Mutating a minibinder against a STAS/SEC14 domain-containing protein

The binder covered a surface where loops meet a helical stretch, with exposed hydrophobic side chains among polar and charged ones. This surface belongs to a STAS/SEC14 domain-containing protein from Alphaproteobacteria. All structures and binding effects here were computed rather than measured, and may be mistaken.

Target sequence: MNDYSITTDTRRGLLHIEMRGYWTQQIFDQFAAEYLDALKRMKSAGGLQLALVDGREFSIQAKEISEQFGALIASCKPLHARRTATVVPSHLNKLQAERAGGDLAARYFIDMTEARAWLFGAEAKAA

Starting minibinder, 68 residues: SSAEDEEEEQAALYAAEFALDEFDEGRLSRVHRDEMLDAIRRFERKHGGRISPRLRRLFRRALRLFGR

Folding the sequences together gives this model.
């Protein structure tokens, strides 16, 4: 059972992340390293345009993990996608994610269909 | 299974703690309070009150503060 997956599509400038369960410190540390590496690879390939974070199976995290996730997001700010859609399983999960992400340019959804419509529909207009 | 029940209880603990912390800071809206109340009721129906004393205390606090 994978706690997460990170997939890059350099042709579309798209980062696709799946996250599941609740994380130990070890899982977070592994994710953080792979996430940063993926962002660096996307920058080298022309920049990251879109990110889709599928957290529909991602639980409310312990406070210390949530805080570290927020620090990770902030530290990677120069490498962020122009648009990020993050899907969460509940309104409470959405609140925790918003608290962790701060002022970052991510939009949070409960509905994957709405997330994809927003993420990919805006791309057509921006181009 | 026993491992699955532990995971569900741990998830409920984190959720209740987060919701209560947000409430104490004045940042938990009615939508989130109602969602937590519904989650507590579903959890109690499923587990029949076979929950840890710590989780029971958090649930009682949330029911008192978020309910009518």
């Amino acid at each position: 059972m994978n706690d997460y997956s990170i997939t890059t599509d350099t042709r579309r400038g798209l980062l696709h992340i799946e996250m599941r369960g609740y994380w130990t410190q070890q899982i977070f540390d592994q994710f953080a390293a792979e996430y940063l590496d993926a962002l660096k690879r996307m920058k080298s390939a022309g920049g990251l345009q879109l990110a889709l974070v599928d957290g529909r199976e991602f639980s409310i995290q312990a406070k210390e993990i949530s805080e570290q996730f927020g620090a990770l997001i902030a530290s990677c700010k120069p490498l962020h996608a122009r648009r990020t859609a993050t899907v969460v399983p509940s309104h409470l999960n959405k609140l925790q994610a918003e608290r962790a992400g701060g002022d970052l340019a991510a939009r949070y959804f409960i509905d994957m269909t709405e997330a994809r419509a927003w993420l990919f529909g805006a791309e057509a207009k921006a181009a | 299974s026993s491992a699955e029940d532990e995971e569900e209880e741990q998830a409920a603990l984190y959720a209740a703690e987060f919701a209560l912390d947000e409430f104490d800071e004045g940042r938990l809206s009615r939508v989130h309070r109602d969602e937590m109340l519904d989650a507590i009721r579903r959890f109690e129906r499923k587990h029949g009150g076979r929950i840890s004393p710590r989780l029971r205390r958090l649930f009682r606090r949330a029911l008192r503060l978020f309910g009518r």

The binder's first helix ran from the target's loop residues Y22 and I60 to A62 across to its helical L92, L95, Q96 and R99. The second helix lay against target S90, H91, L92 and L95. Each mutant was compared with the reference, the best design so far. All mutations were in the binder.

With E6Q and E35A, the binder was predicted to grip the target worse. No reliable pose emerged. E6, in the first helix, had made no lasting contact, whereas E35, in the second, had hydrogen-bonded to the backbone of target H91 and L92. Alanine's side chain cannot do that, a plausible cause, though neither mutation was tested alone.

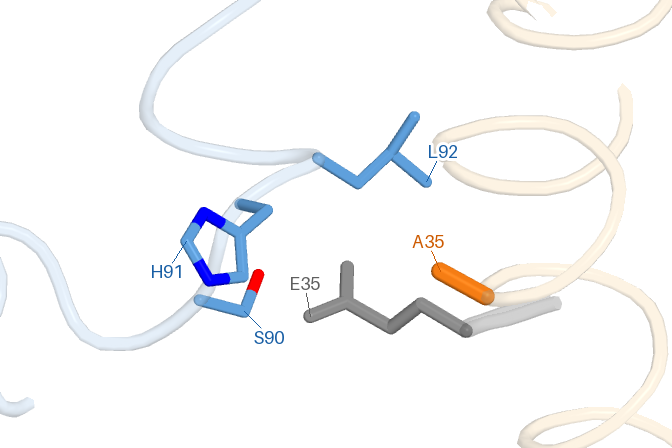
E35A beside target S90, H91 and L92, with the old side chain gray, the new one orange and target residues blue. The close-ups each come from a single predicted structure, whose polar contacts are dashed; the text counts only contacts that most of the models share.

The E9N and A11K form was predicted to grip far more tightly. In the first helix, position 9 stayed clear of the target, but K11 reached target Y22 and S59, which alanine had not. Lysine's long hydrocarbon stem can lie against a ring, making it the likelier contributor. This pair became the reference.

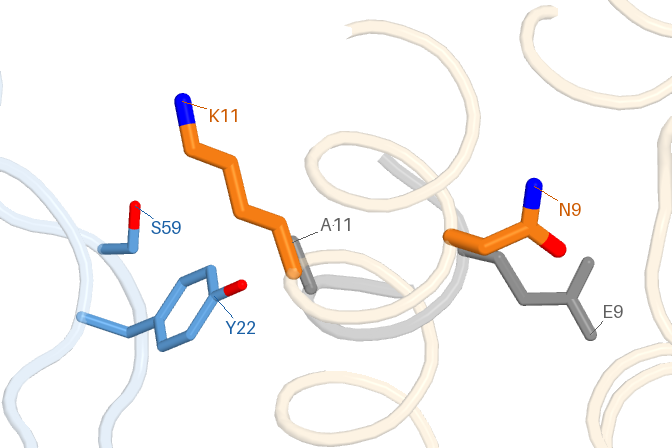
A11K and E9N, with target Y22 and S59.

The predicted effect of V31R on binding was about neutral. In this reference, V31 of the second helix had no steady contact. Arginine packed and hydrogen-bonded against target H91, but binder E35 lost contact with target S90, perhaps offsetting the gain. The reference stayed.

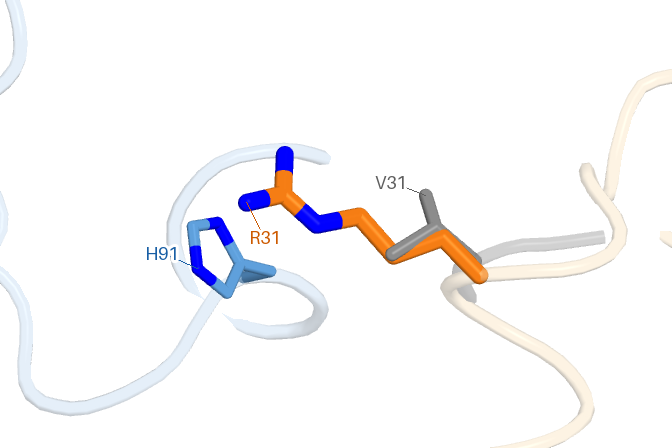
V31R beside target H91.

With A19V, the modelled grip was about the same. Both alanine and valine at this first-helix position touched target L92. Binder E35 and M36 gained contact with that leucine, while F18 lost it and H32 lost its hydrogen bond to the target. The added bulk seemed only to redistribute contacts and was not kept.

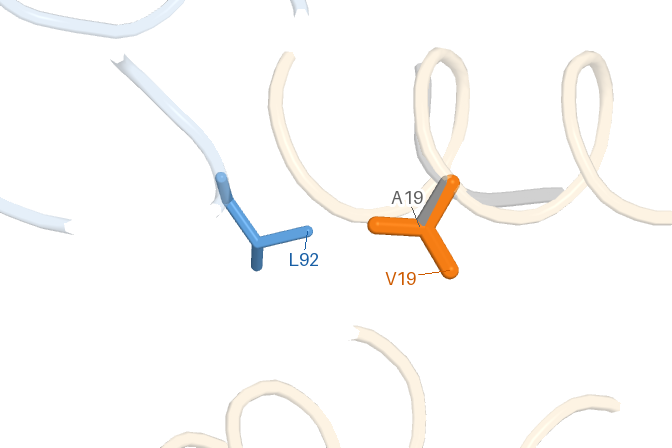
A19V beside target L92.

The L28F and E35F form was predicted to hold far less tightly. Loop residue L28 had grazed target L92 and L95, and F28 made no steady contact. F35 packed on L92 but gave up glutamate's backbone hydrogen bonds, and binder H32 lost its own. A new salt bridge from binder D21 to target K63 evidently did not compensate.

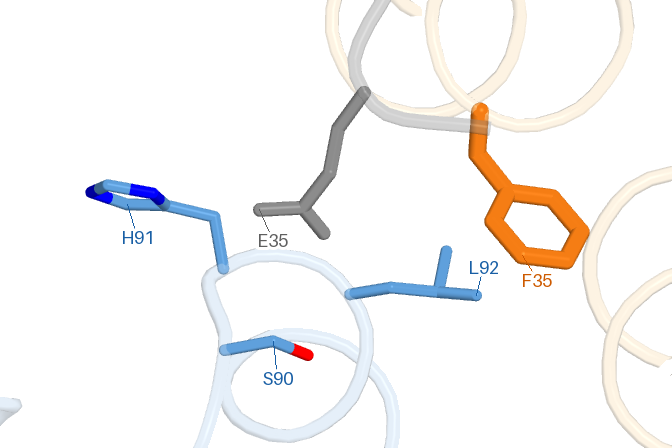
E35F with target S90, H91 and L92.

Y14W was strongly unfavorable for predicted binding. In the first helix, Y14 had nestled against target Y22, I60, Q61 and A62. Tryptophan kept the others but lost I60, and binder H32 came off target L92. The larger ring probably fitted these loops less well.

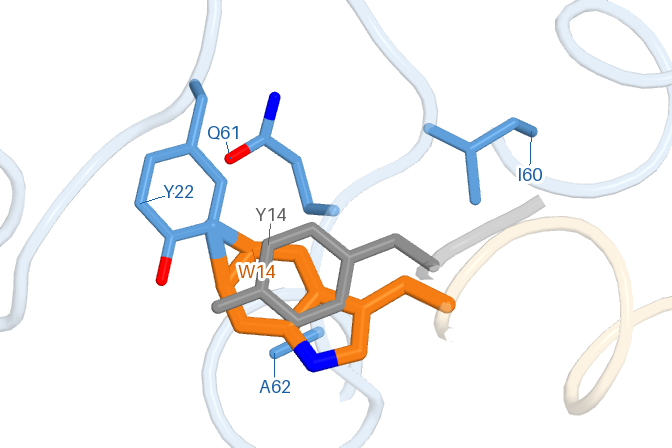
Y14W among target Y22, I60, Q61 and A62.

With R27L and L28F, both in the connecting loop, the computed grip was much worse. Leucine removed a positive charge near target R99 and hardly touched it, while F28 packed on L92. However, binder K11 lost target S59, and H32 lost its hydrogen bond and its contact with L92. The mutations may have disturbed how the loop positioned the helices.

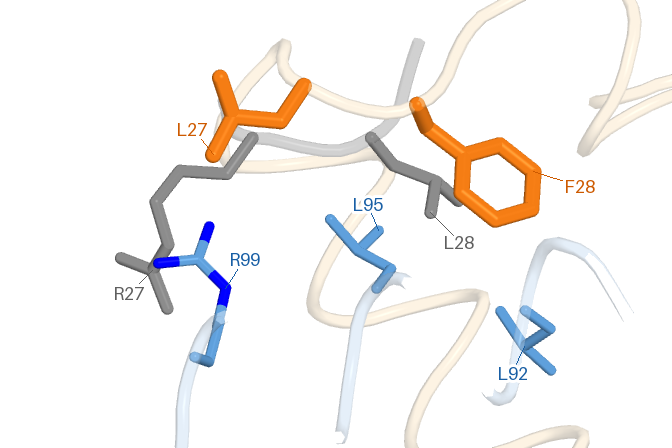
R27L and L28F near target L92, L95 and R99.

The R27D form was also predicted to bind far less tightly. Its placement on the target became uncertain. A negative charge near target R99 might look preferable to a positive one, so the contacts did not explain this result. Arginine may have supported the binder's own loop.

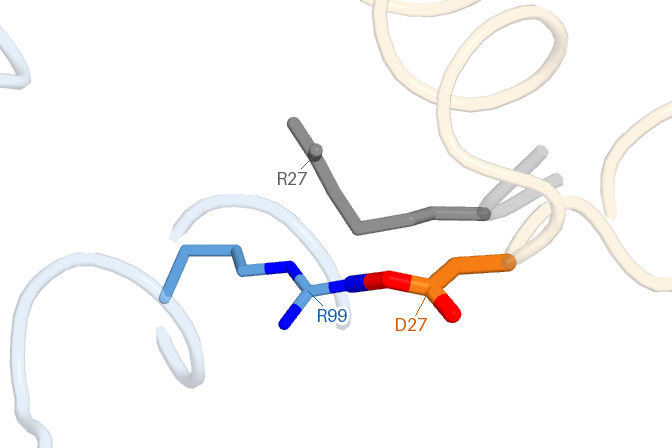
R27D near target R99.

The computed effect of E22Q was unfavorable for binding. E22, in the first helix, had formed a salt bridge with target R99. Glutamine still touched and hydrogen-bonded to R99, but binder K11 and H32 lost some packing. Since the two side chains are similar in shape, the charge itself probably mattered.

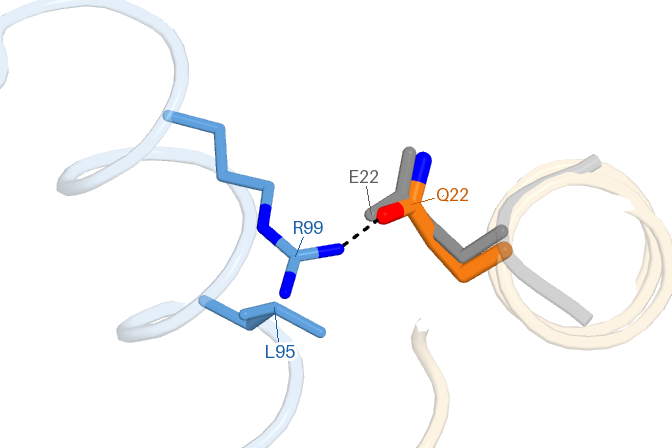
E22Q with target L95 and R99.

With A15G, the binder was predicted to grip far worse. The model could not settle on a pose. A15 had rested against target I60 from the first helix. Glycine removes that methyl group and makes helices more flexible, and either could have contributed.

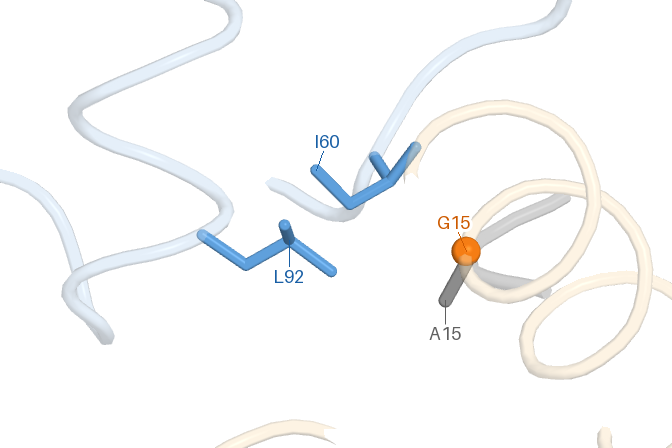
A15G near target I60 and L92.

The R27H and E35I form had a much weaker predicted hold. It too lacked a dependable pose. Histidine replaced the loop arginine near target R99, and isoleucine could not reproduce glutamate's hydrogen bonds to the backbone of H91 and L92. Their separate costs remained unknown.

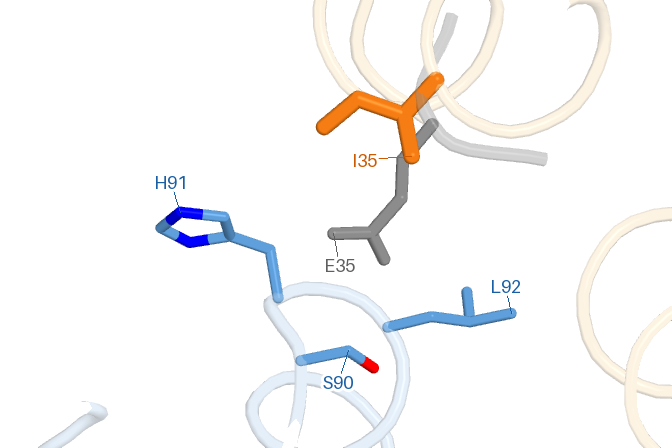
E35I beside target S90, H91 and L92.

Together, F18T and H32L were strongly unfavorable in the prediction. F18, in the first helix, had spanned target I60, L92, L95 and Q96, whereas threonine only brushed L95 and R99. L32, in the second helix, kept histidine's packing partners but not its hydrogen bond to the H91 backbone. The binder shifted, and its K11 and Y14 left target Y22. Losing the large ring was the likelier cause.

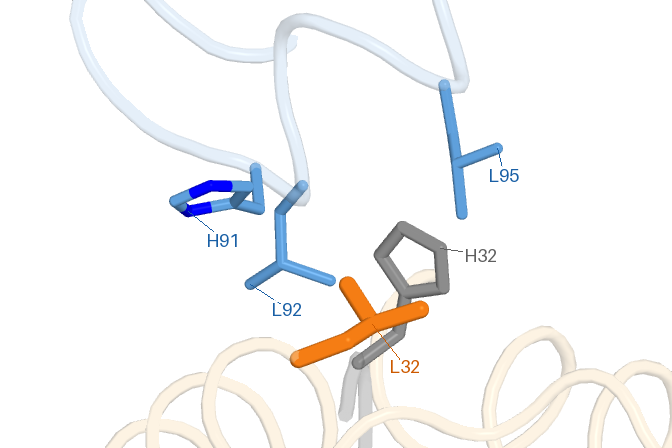
H32L with target H91, L92 and L95.

With F18M alone, the modelled grip was far worse. No convincing arrangement of the complex remained. Methionine is hydrophobic but slim and flexible, suggesting that the patch between target I60 and L95 needed the broad, rigid face of a ring.

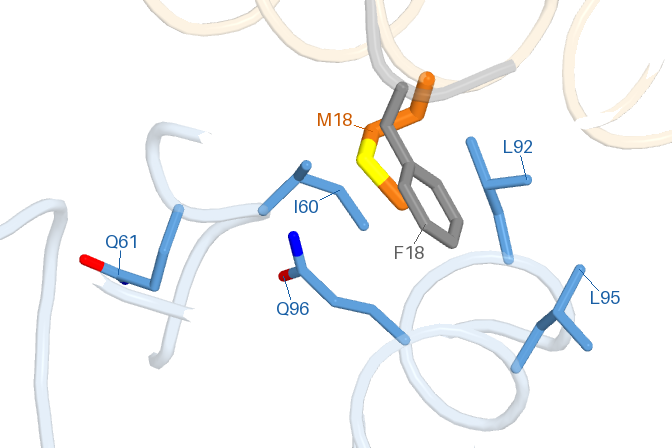
F18M laid onto the reference pose, with target I60, L92, L95 and Q96.

The F18H and E22Q form was predicted to hold much less tightly. Its pose was likewise unresolved. Histidine offered the hydrophobic patch a smaller, more polar ring, and glutamine removed the salt bridge to target R99, a change already unfavorable alone.

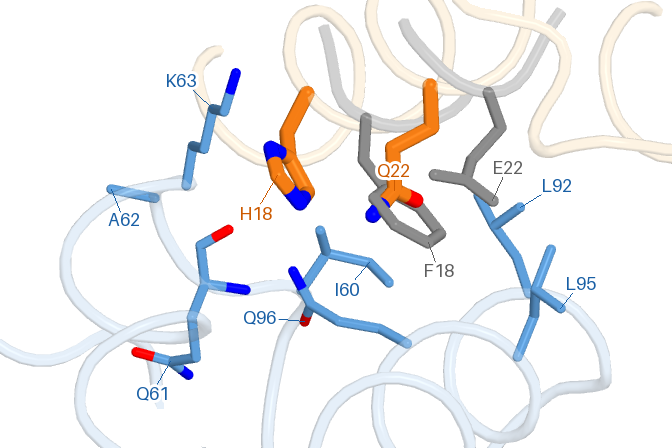
F18H and E22Q laid onto the reference pose, with target I60, L92, L95 and Q96.

The predicted effect of E4R with E7F was favorable for binding. Near the start of the first helix, position 4 made no steady contact before or after. E7 had only skimmed target Y22, while F7 packed against it. Contact between aromatic rings was a reasonable explanation, although the altered charge might also have helped. Both mutations entered the reference.

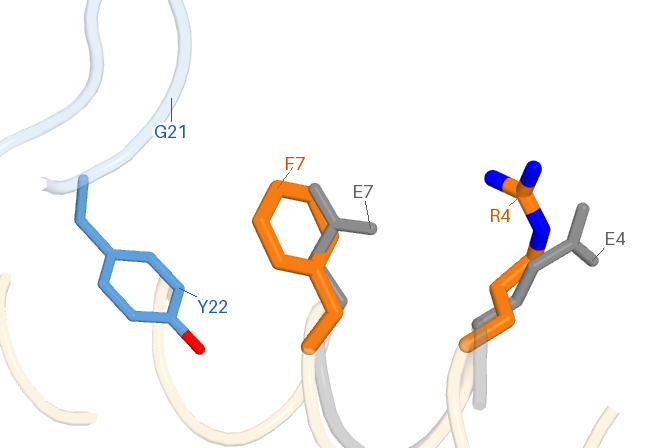
E7F and E4R, with target G21 and Y22.

With Y14K, the binder was predicted to grip far worse. Lysine still reached target Y22 and I60 but lost Q61 and A62, and binder H32 and E35 also lost contacts. As with tryptophan, only part of tyrosine's footprint survived, suggesting that shape mattered here.

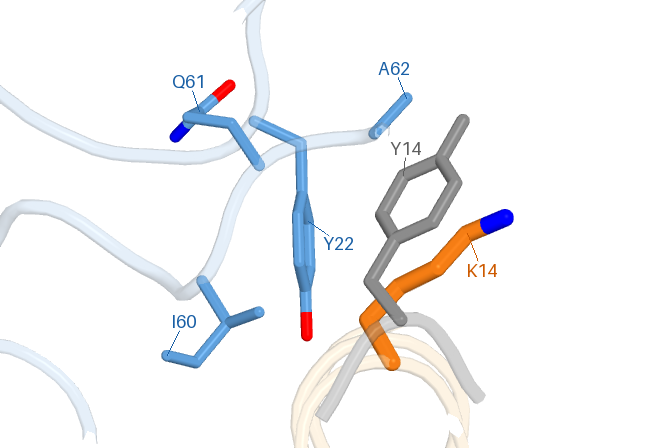
Y14K among target Y22, I60, Q61 and A62.

The H32T form was predicted to hold the target more tightly. Threonine kept contact with target H91 and L92 but gave up L95 and the backbone hydrogen bond, and binder E35 lost a hydrogen bond to target S90. Meanwhile, binder E22 gained packing against L95, and M36 against L92. The smaller side chain may have let its neighbors settle closer. This mutant became the reference.

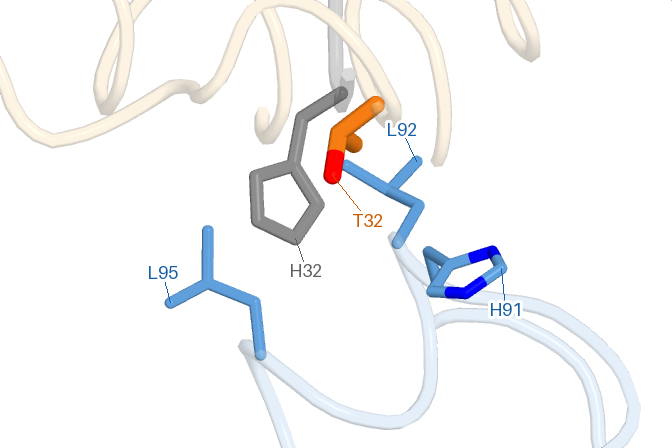
H32T with target H91, L92 and L95.

K11E with E35F was strongly unfavorable for computed binding. The complex could not be modelled with confidence. One mutation reversed the charge of the side chain lying on target Y22 and S59, and the other removed the hydrogen bonds to H91 and L92. Either could have been responsible.

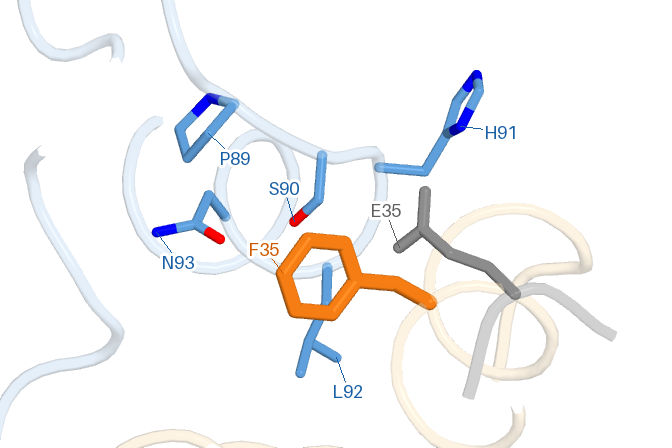
E35F laid onto the reference pose, with target P89 through N93.

With F18Y, the predicted grip was worse. Tyrosine kept phenylalanine's packing partners and added a hydrogen bond to the backbone of target Q96. Binder Y14 also gained one to target Y22, but it lost I60, and K11 lost S59. Accommodating the hydroxyl may have nudged the helix out of its best fit, so F18 stayed.

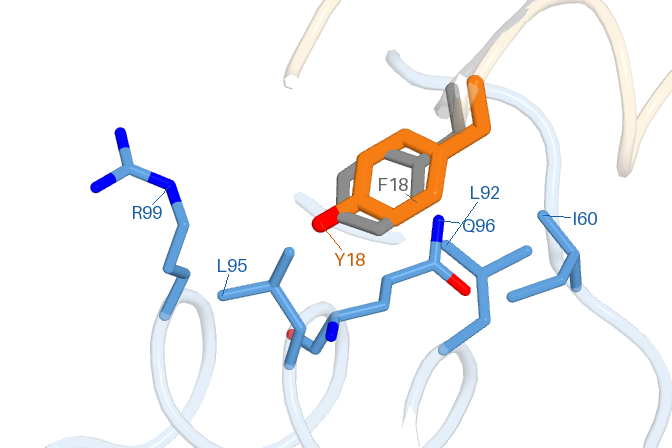
F18Y with target I60, L92, L95, Q96 and R99.

The best design carried E4R, E7F, E9N, A11K and H32T. It had a confidently modelled interface and was predicted to bind far better than the start.

Final sequence: SSARDEFENQKALYAAEFALDEFDEGRLSRVTRDEMLDAIRRFERKHGGRISPRLRRLFRRALRLFGR

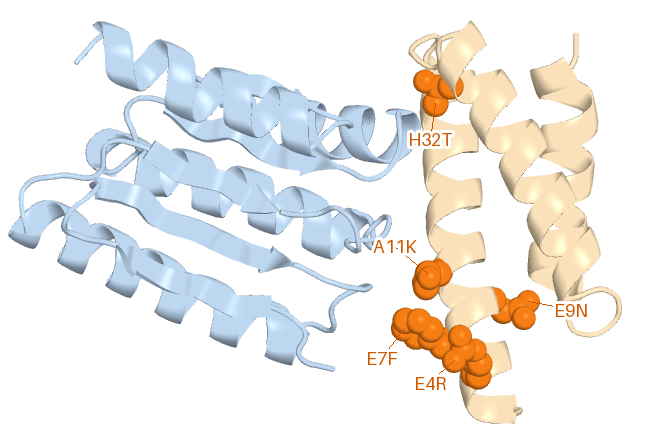
The final complex, with the target pale blue, the binder pale orange and side chains that differ from the start as orange spheres.

For this target, the predictions favored phenylalanine at binder position 18, spanning target I60, L92, L95 and Q96, and tyrosine at 14 against the loops, with alanine at 15 touching I60. They favored covering target Y22 with an aromatic ring at 7 and a long side chain such as lysine at 11, though each arrived with a second mutation. Glutamate suited position 22, opposite target R99, and threonine was preferred to histidine at 32. Glutamate also appeared to suit 35, where it bonded to the backbone of target H91 and L92, although it was never replaced alone.

The predictions argued against swapping the rings at 14 and 18, putting glycine at 15, neutralizing 22, making 35 hydrophobic or replacing R27, despite its like-charged neighbor on the target. Positions 19 and 31 tolerated the changes tried. An added hydrogen bond did not by itself improve predicted binding, so each mutation was best judged along with what it did to the rest of the interface.